Q: The target is the Impact N-terminal domain-containing protein from Mycoplasmatota.

Target sequence: MTNFYIDNLIIKKSKFISITYEINNKKEVQEILDKLNVEHKKATHICYAYSLIENGVEIAGFSDDGEPKGTAGKPMYDLLKLKNLFGVLVVVIRYYGGVKLGAGGLVRSYRQASMLTINQILNKGIQDDKNNSRKK

Starting minibinder: MKLTEEEALERGERLYEDAKKDKNNNPVLEELRFKNEDGTRYYRFDFYFDDGSVDVHIFELEEED

This is the structural model for those sequences.
């Protein structure tokens, strides 16, 4: 059972679907991506970034999936590092809407989309921290 | 776990050999040692695959001296 958060936005006619999963290992990354590739066969790009800590080692990865190099997966990974987030996989699925965004626009769009679901994890962490430990 | 540089290199080399078998190609290896603002040292390995994906492994290193 994998917890996830989902949202979307439209930027210059392109639809960006943002999904952030809580994951425990690298195997889950491929399993999730395989399923998304089947579910979203018509998507123009399925970009991702993930980060895990296993035995004191950071294990991570990212992909631009056909977007110009450095415009999608890398900015998404940079966000995970900036927020010091581990145990997560962020996926942004883009359906091209016919208007090109340019390299700078793509970077901003993937960051904006990623933050939609990353913020949900960050807000969950705040709520969990506020839980009274006496109840347990 | 903090590692010596030699231990991190050995692990990175094993991971690279495994990556070659998994993708059945020779991904491009980049390696980098760096130090964060708090002085903690790291050894990073990046594997660039033909499909455009990148795998990253970062080991925390033991303090010098």
């Amino acid at each position: 059972m994998t917890n996830f958060y989902i949202d979307n936005l439209i930027i210059k006619k392109s639809k960006f679907i943002s999904i952030t999963y809580e994951i425990n290992n690298k195997k889950e990354v491929q399993e999730i991506l395989d399923k998304l590739n089947v579910e979203h066969k018509k998507a123009t790009h399925i970009c991702y970034a993930y980060s895990l800590i296993e035995n004191g080692v950071e294990i991570a990865g990212f992909s631009d999936d056909g977007e110009p190099k450095g415009t999608a997966g890398k900015p998404m990974y940079d966000l995970l590092k900036l927020k010091n987030l581990f145990g997560v996989l962020v996926v942004v699925i883009r359906y091209y809407g016919g208007v090109k965004l340019g390299a700078g626009g793509l970077v901003r769009s993937y960051r904006q989309a990623s933050m939609l679901t990353i913020n949900q994890i960050l807000n969950k962490g705040i709520q969990d921290d506020k839980n009274n430990s006496r109840k347990k | 776990m903090k590692l010596t540089e030699e231990e991190a290199l050995e692990r990175g080399e094993r991971l690279y050999e495994d990556a070659k078998k998994d993708k059945n190609n020779n991904p491009v290896l980049e390696e980098l040692r760096f130090k964060n603002e708090d002085g903690t040292r790291y050894y990073r390995f990046d594997f660039y695959f033909d499909d455009g994906s990148v795998d990253v492994h970062i080991f925390e290193l033991e303090e010098e001296d």

A: All structures and effects here are predicted, and none rests on measured binding.

Q: What does V54->L + D55->E + F59->A do to the binder?

A: It is predicted to impair binding. L54 keeps the backbone hydrogen bond to target F62, and E55 keeps the salt bridge to target K26. A59 still meets target V57, now joined by binder R11, but a methyl group may be a poor replacement for an aromatic ring.

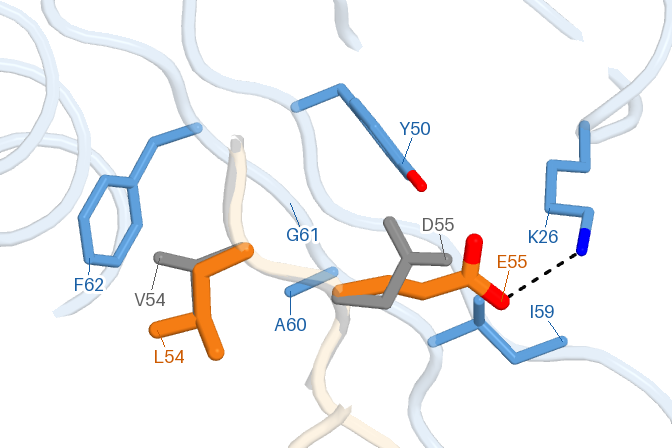
D55->E and V54->L near target K26 and F62, with old side chains gray, new ones orange and target residues blue. The close-ups each come from a single predicted structure, whose polar contacts are dashed; the text counts only contacts that most of the models share.

Q: And R11->H + V54->W + D55->E?

A: This mutant is predicted to bind far worse, and cannot be placed reliably on the target. Tryptophan may be too bulky where valine lay against target F62, though the other substitutions could contribute.

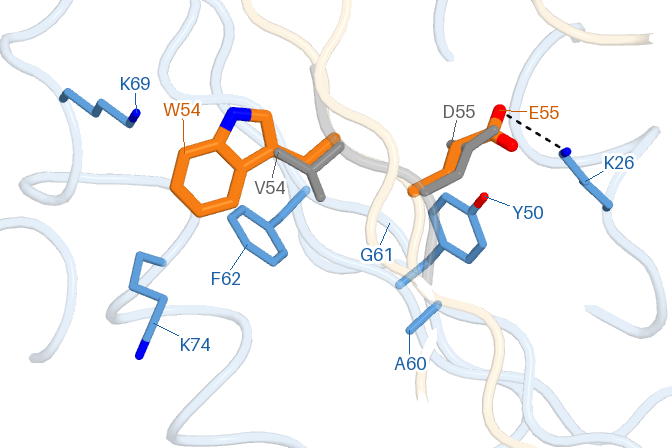
V54->W and D55->E near target K26 and F62.

Q: What about D18->E + D55->W + H57->Y?

A: It is predicted to improve binding and becomes the parent sequence. W55 gives up the salt bridge and rests against target K26, whose long hydrocarbon stem can suit a ring. Y57 hydrogen-bonds to that lysine while keeping histidine's contact with target I59. E18 has no lasting target contact, so the aromatic pair is the likelier cause.

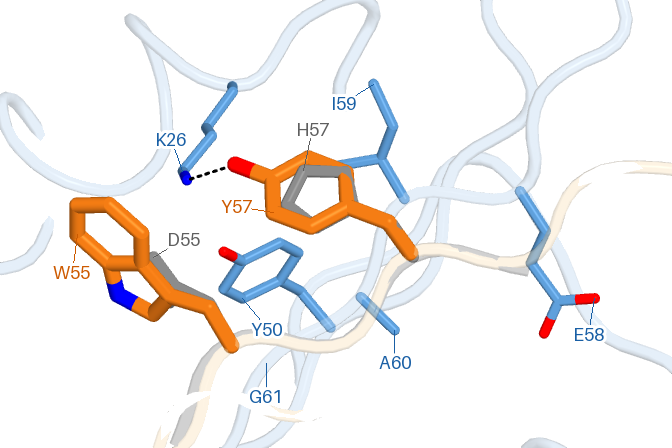
D55->W and H57->Y near target K26 and I59.

Q: How does V56->R + I58->Q + F59->W fare?

A: It is expected to hurt. Backbone hydrogen bonds to target A60 and E58 persist, R56 reaches target Y77, and W59 stays on target V57. Q58 trades isoleucine's packing against target E58 for a hydrogen bond, possibly a poor exchange where water competes.

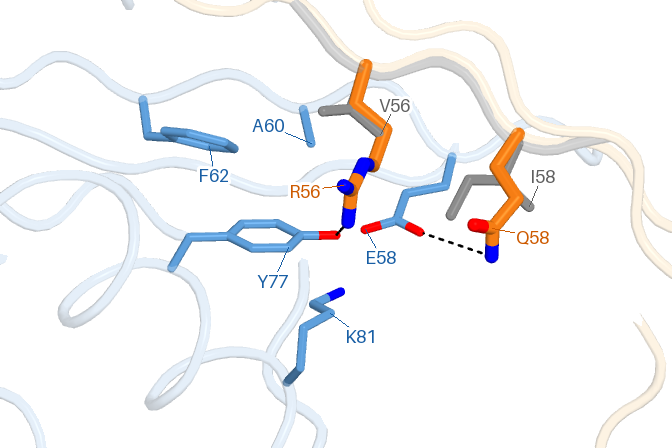
V56->R and I58->Q near target E58, A60 and Y77.

Q: And S53->D + V56->R + I58->V?

A: The combination is predicted to be neutral, so the parent stays. D53 hydrogen-bonds to target Y48 and S63, which serine only grazed. R56 again reaches target Y77, and V58 preserves the contact with target E58. Arginine seems tolerable here, pointing to Q58 or W59 for the previous loss.

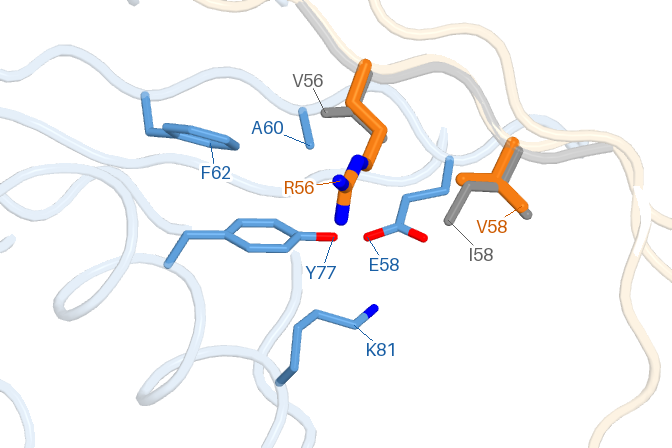
V56->R and I58->V near target E58, A60 and Y77.

Q: What happens with G52->M + Y57->W + F59->Y?

A: It is predicted to be deleterious. M52 gains contact with target D64 and K69, and the new rings still meet target I59 and V57. However, W57 loses tyrosine's hydrogen bond to target K26, a plausible cost.

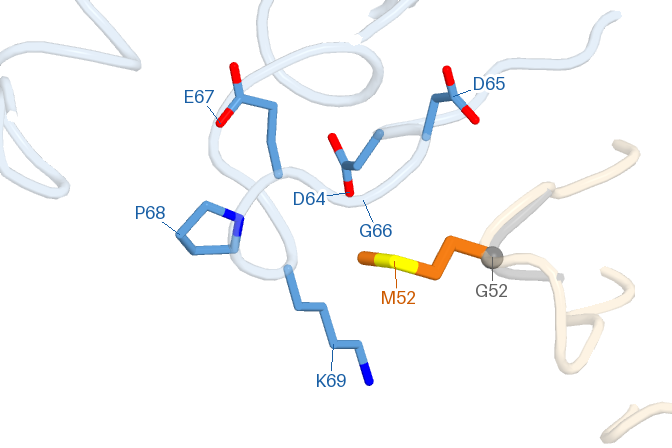
G52->M near target D64 and K69.

Q: How about M1->F + I58->L + F59->D?

A: This is predicted to impair binding severely, leaving no dependable bound arrangement. M1 only brushed the target. A likelier culprit is D59, which puts a charge where phenylalanine covered nonpolar target V57.

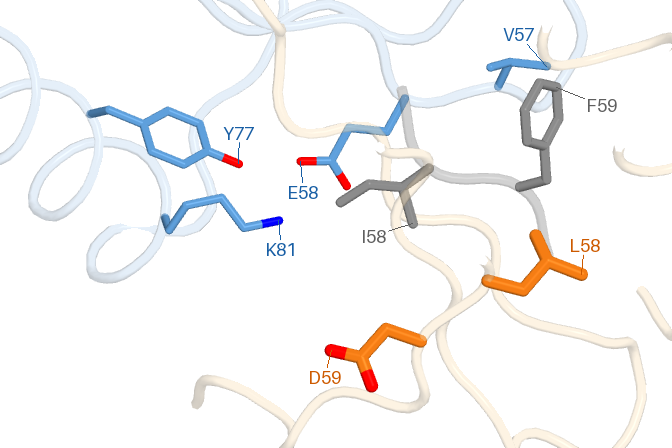
I58->L and F59->D, overlaid on the parent's pose, near target V57 and E58.

Q: And M1->D + V56->A + I58->V?

A: It is expected to hurt greatly, and the binder's placement is uncertain. V58 appeared in a neutral mutant, so suspicion falls more on A56, which offers less surface to target A60 and favors strands less than valine does.

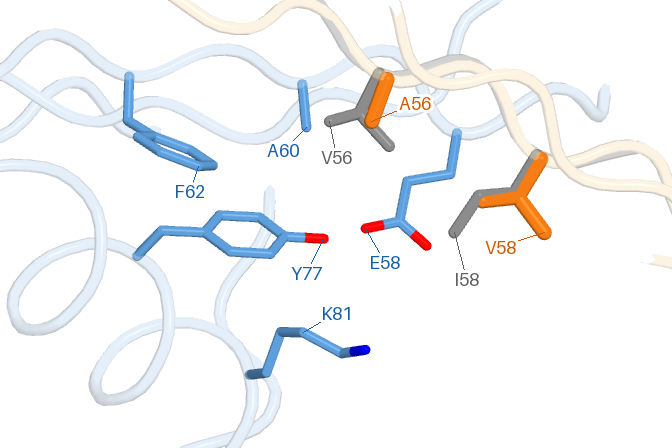
V56->A and I58->V near target E58 and A60.

Q: What does L29->V + L32->V + Y57->F + I58->T do?

A: It is predicted to bind worse. F57 still touches target I59 but lacks the hydroxyl that bonded to target K26. T58 keeps its contacts with target E58. The valines have no lasting target contact, though they could affect the fold.

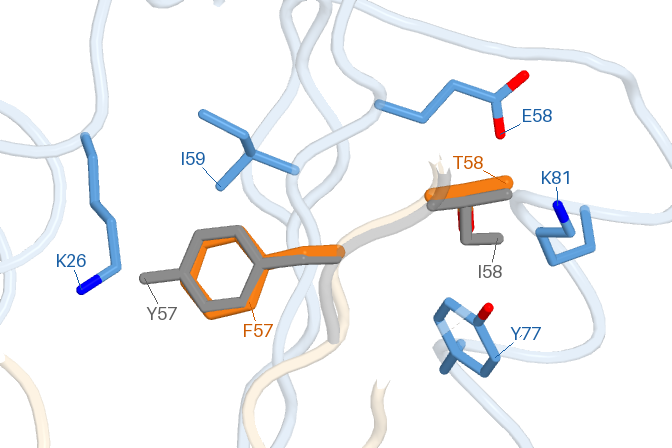
I58->T and Y57->F near target K26, E58 and I59.

Q: What about K21->R + F34->Y + V56->I?

A: This is predicted to be beneficial, and all three substitutions pass into the parent sequence. I56 retains valine's contacts with target A60 and also reaches target F62 and Y77. Its extra carbon probably fills that hydrophobic patch better. R21 and Y34 do not engage the target, but indirect effects remain possible.

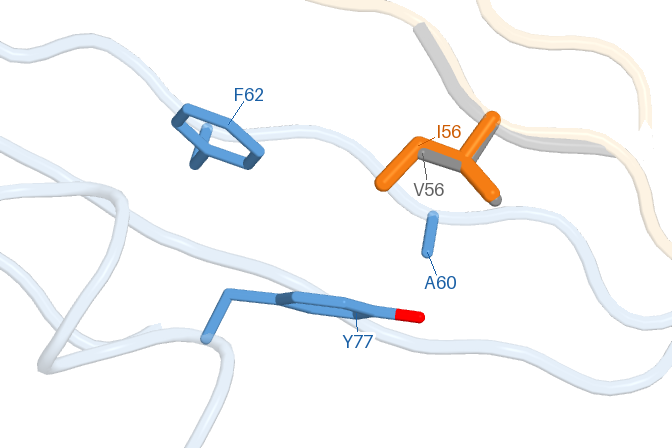
V56->I near target A60, F62 and Y77.

Q: And T40->I + D50->A + S53->T?

A: It is expected to make little difference and is not kept. Like serine, T53 only skims target Y48, F62 and S63, and the other positions lie outside the contact surface.

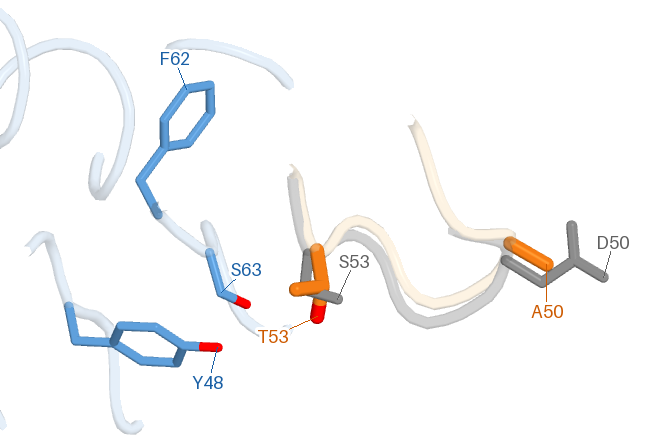
S53->T and D50->A with target Y48, F62 and S63.

Q: How does G52->R + I56->V + Y57->Q + F59->Y fare?

A: It is predicted to bind much worse. R52 adds hydrogen bonds around target S63, D65 and E67, and Y59 still meets target V57. But V56 no longer reaches target Y77, while Q57 loses the bond to target K26 and hardly meets target I59. These central losses seem to outweigh the peripheral gains.

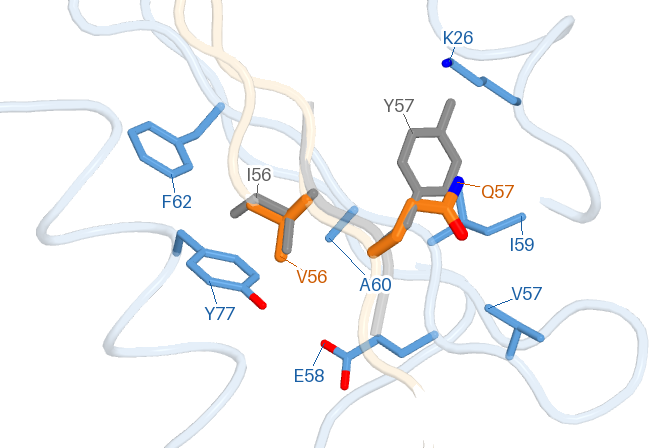
I56->V and Y57->Q near target K26, I59 and Y77.

Q: What happens with R11->Y + S53->G + I58->Q?

A: It is predicted to be strongly deleterious. The contacts explain little: Y11 grazes target V57 as arginine did, G53 loses a faint touch on target Y48, and Q58 adds a hydrogen bond to target E58. Flexible glycine and the loss of isoleucine might loosen the binding strand.

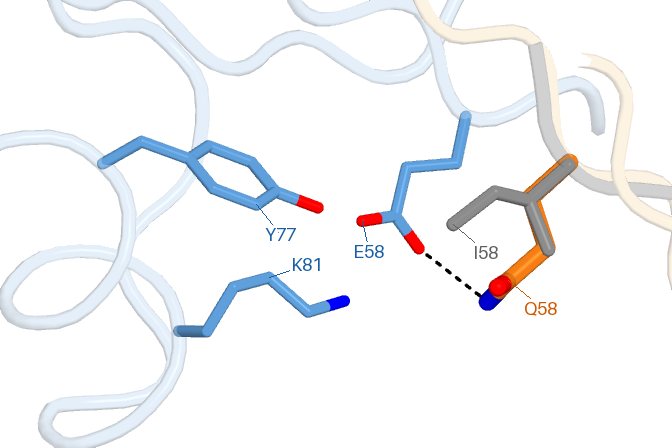
I58->Q near target E58, Y77 and K81.

Q: And L9->I + E13->K + Y42->K + D50->A?

A: This is expected to help, and the mutant becomes the parent sequence. None of these positions holds a target contact before or after, so contacts do not explain the gain. A more positive net charge or an effect on the fold might.

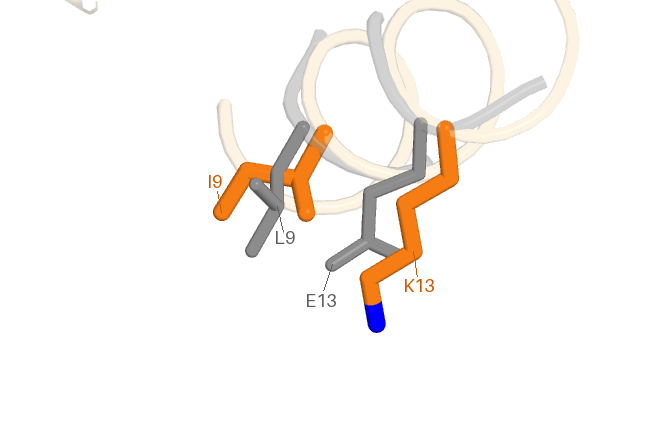
L9->I and E13->K, with no target residue close enough to draw.

Q: What about R11->L + G52->W + V54->T?

A: It is predicted to impair binding. L11 loses a light touch on target V57, and W52 lies against target G66. T54 keeps both contacts with target F62, but its hydroxyl may suit that ring less than valine's methyl does.

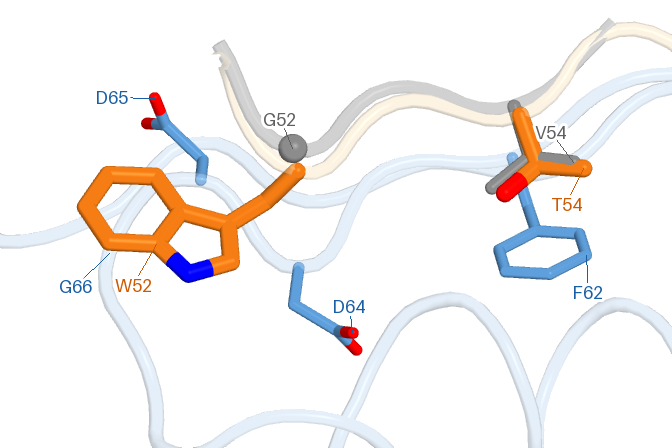
G52->W and V54->T near target F62 and G66.

Q: How about I9->L + N25->M + T40->K + W55->M?

A: It is predicted to bind about as well, and the parent is retained. M55 only brushes target K26, A60 and G61, while the other positions stay clear of the target. Tryptophan's fuller contact with the lysine therefore appears dispensable.

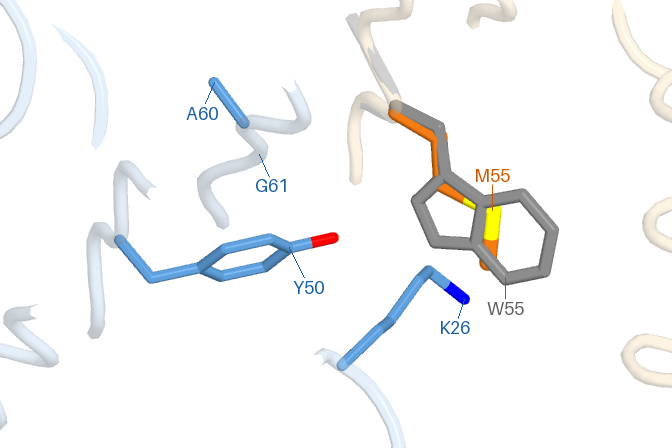
W55->M near target K26, A60 and G61.

Q: And S53->L + Y57->F + F59->Y?

A: This is expected to hurt badly, with no trustworthy placement on the target. F57 cannot supply the hydrogen bond to target K26, Y59 brings a hydroxyl near target V57, and L53 adds bulk. Their shares cannot be separated.

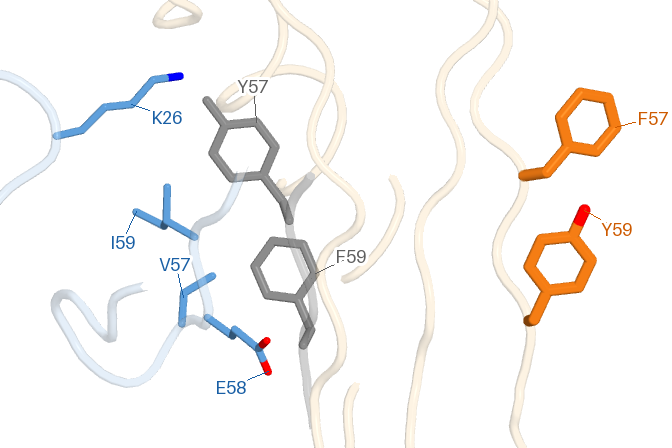
Y57->F and F59->Y, overlaid on the parent's pose, near target K26, V57 and I59.

Q: What does S53->T + I56->E + I58->R + F59->P do?

A: It is predicted to bind far worse, and its position on the target is unresolved. E56 would put a charge against target F62 and Y77, R58 replaces a strand-favoring residue, and proline tends to break strands.

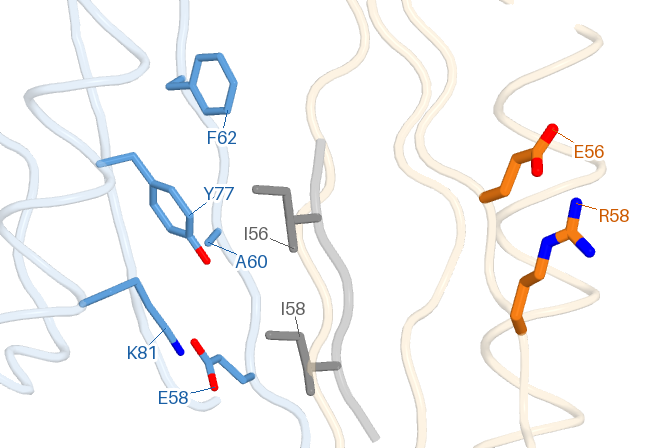
I56->E and I58->R, overlaid on the parent's pose, near target E58, F62 and Y77.

Q: Which design is best overall?

A: The last parent sequence, carrying L9->I + E13->K + D18->E + K21->R + F34->Y + Y42->K + D50->A + D55->W + V56->I + H57->Y. It is predicted to bind far better than the starting design, with a confidently modelled interface.

Final sequence: MKLTEEEAIERGKRLYEEAKRDKNNNPVLEELRYKNEDGTRKYRFDFYFADGSVWIYIFELEEED

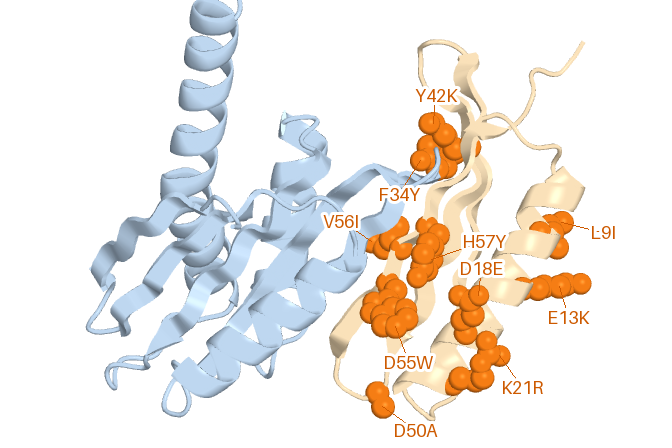
The whole final complex, with the target pale blue, the binder pale orange and side chains that differ from the start as orange spheres.

Q: What does this target want from a binder?

A: The predictions favor a strand that pairs with the target's own, through backbone hydrogen bonds from binder positions 54, 56 and 58 to target F62, A60 and E58. Branched hydrophobic side chains suit these positions: valine at 54, isoleucine at 56 to reach target F62 and Y77, and isoleucine or perhaps valine at 58.

Between them, tyrosine is favored at 57, touching target I59 and hydrogen-bonding to target K26. Position 55 accepts tryptophan or methionine without needing a salt bridge, and phenylalanine is preferred at 59, against target V57.

The predictions discourage replacing Y57 or F59, putting alanine or glutamate at 56 or polar residues at 58, and adding bulk at 52 or 54. Since substitutions always come in groups, each single-position preference remains an inference.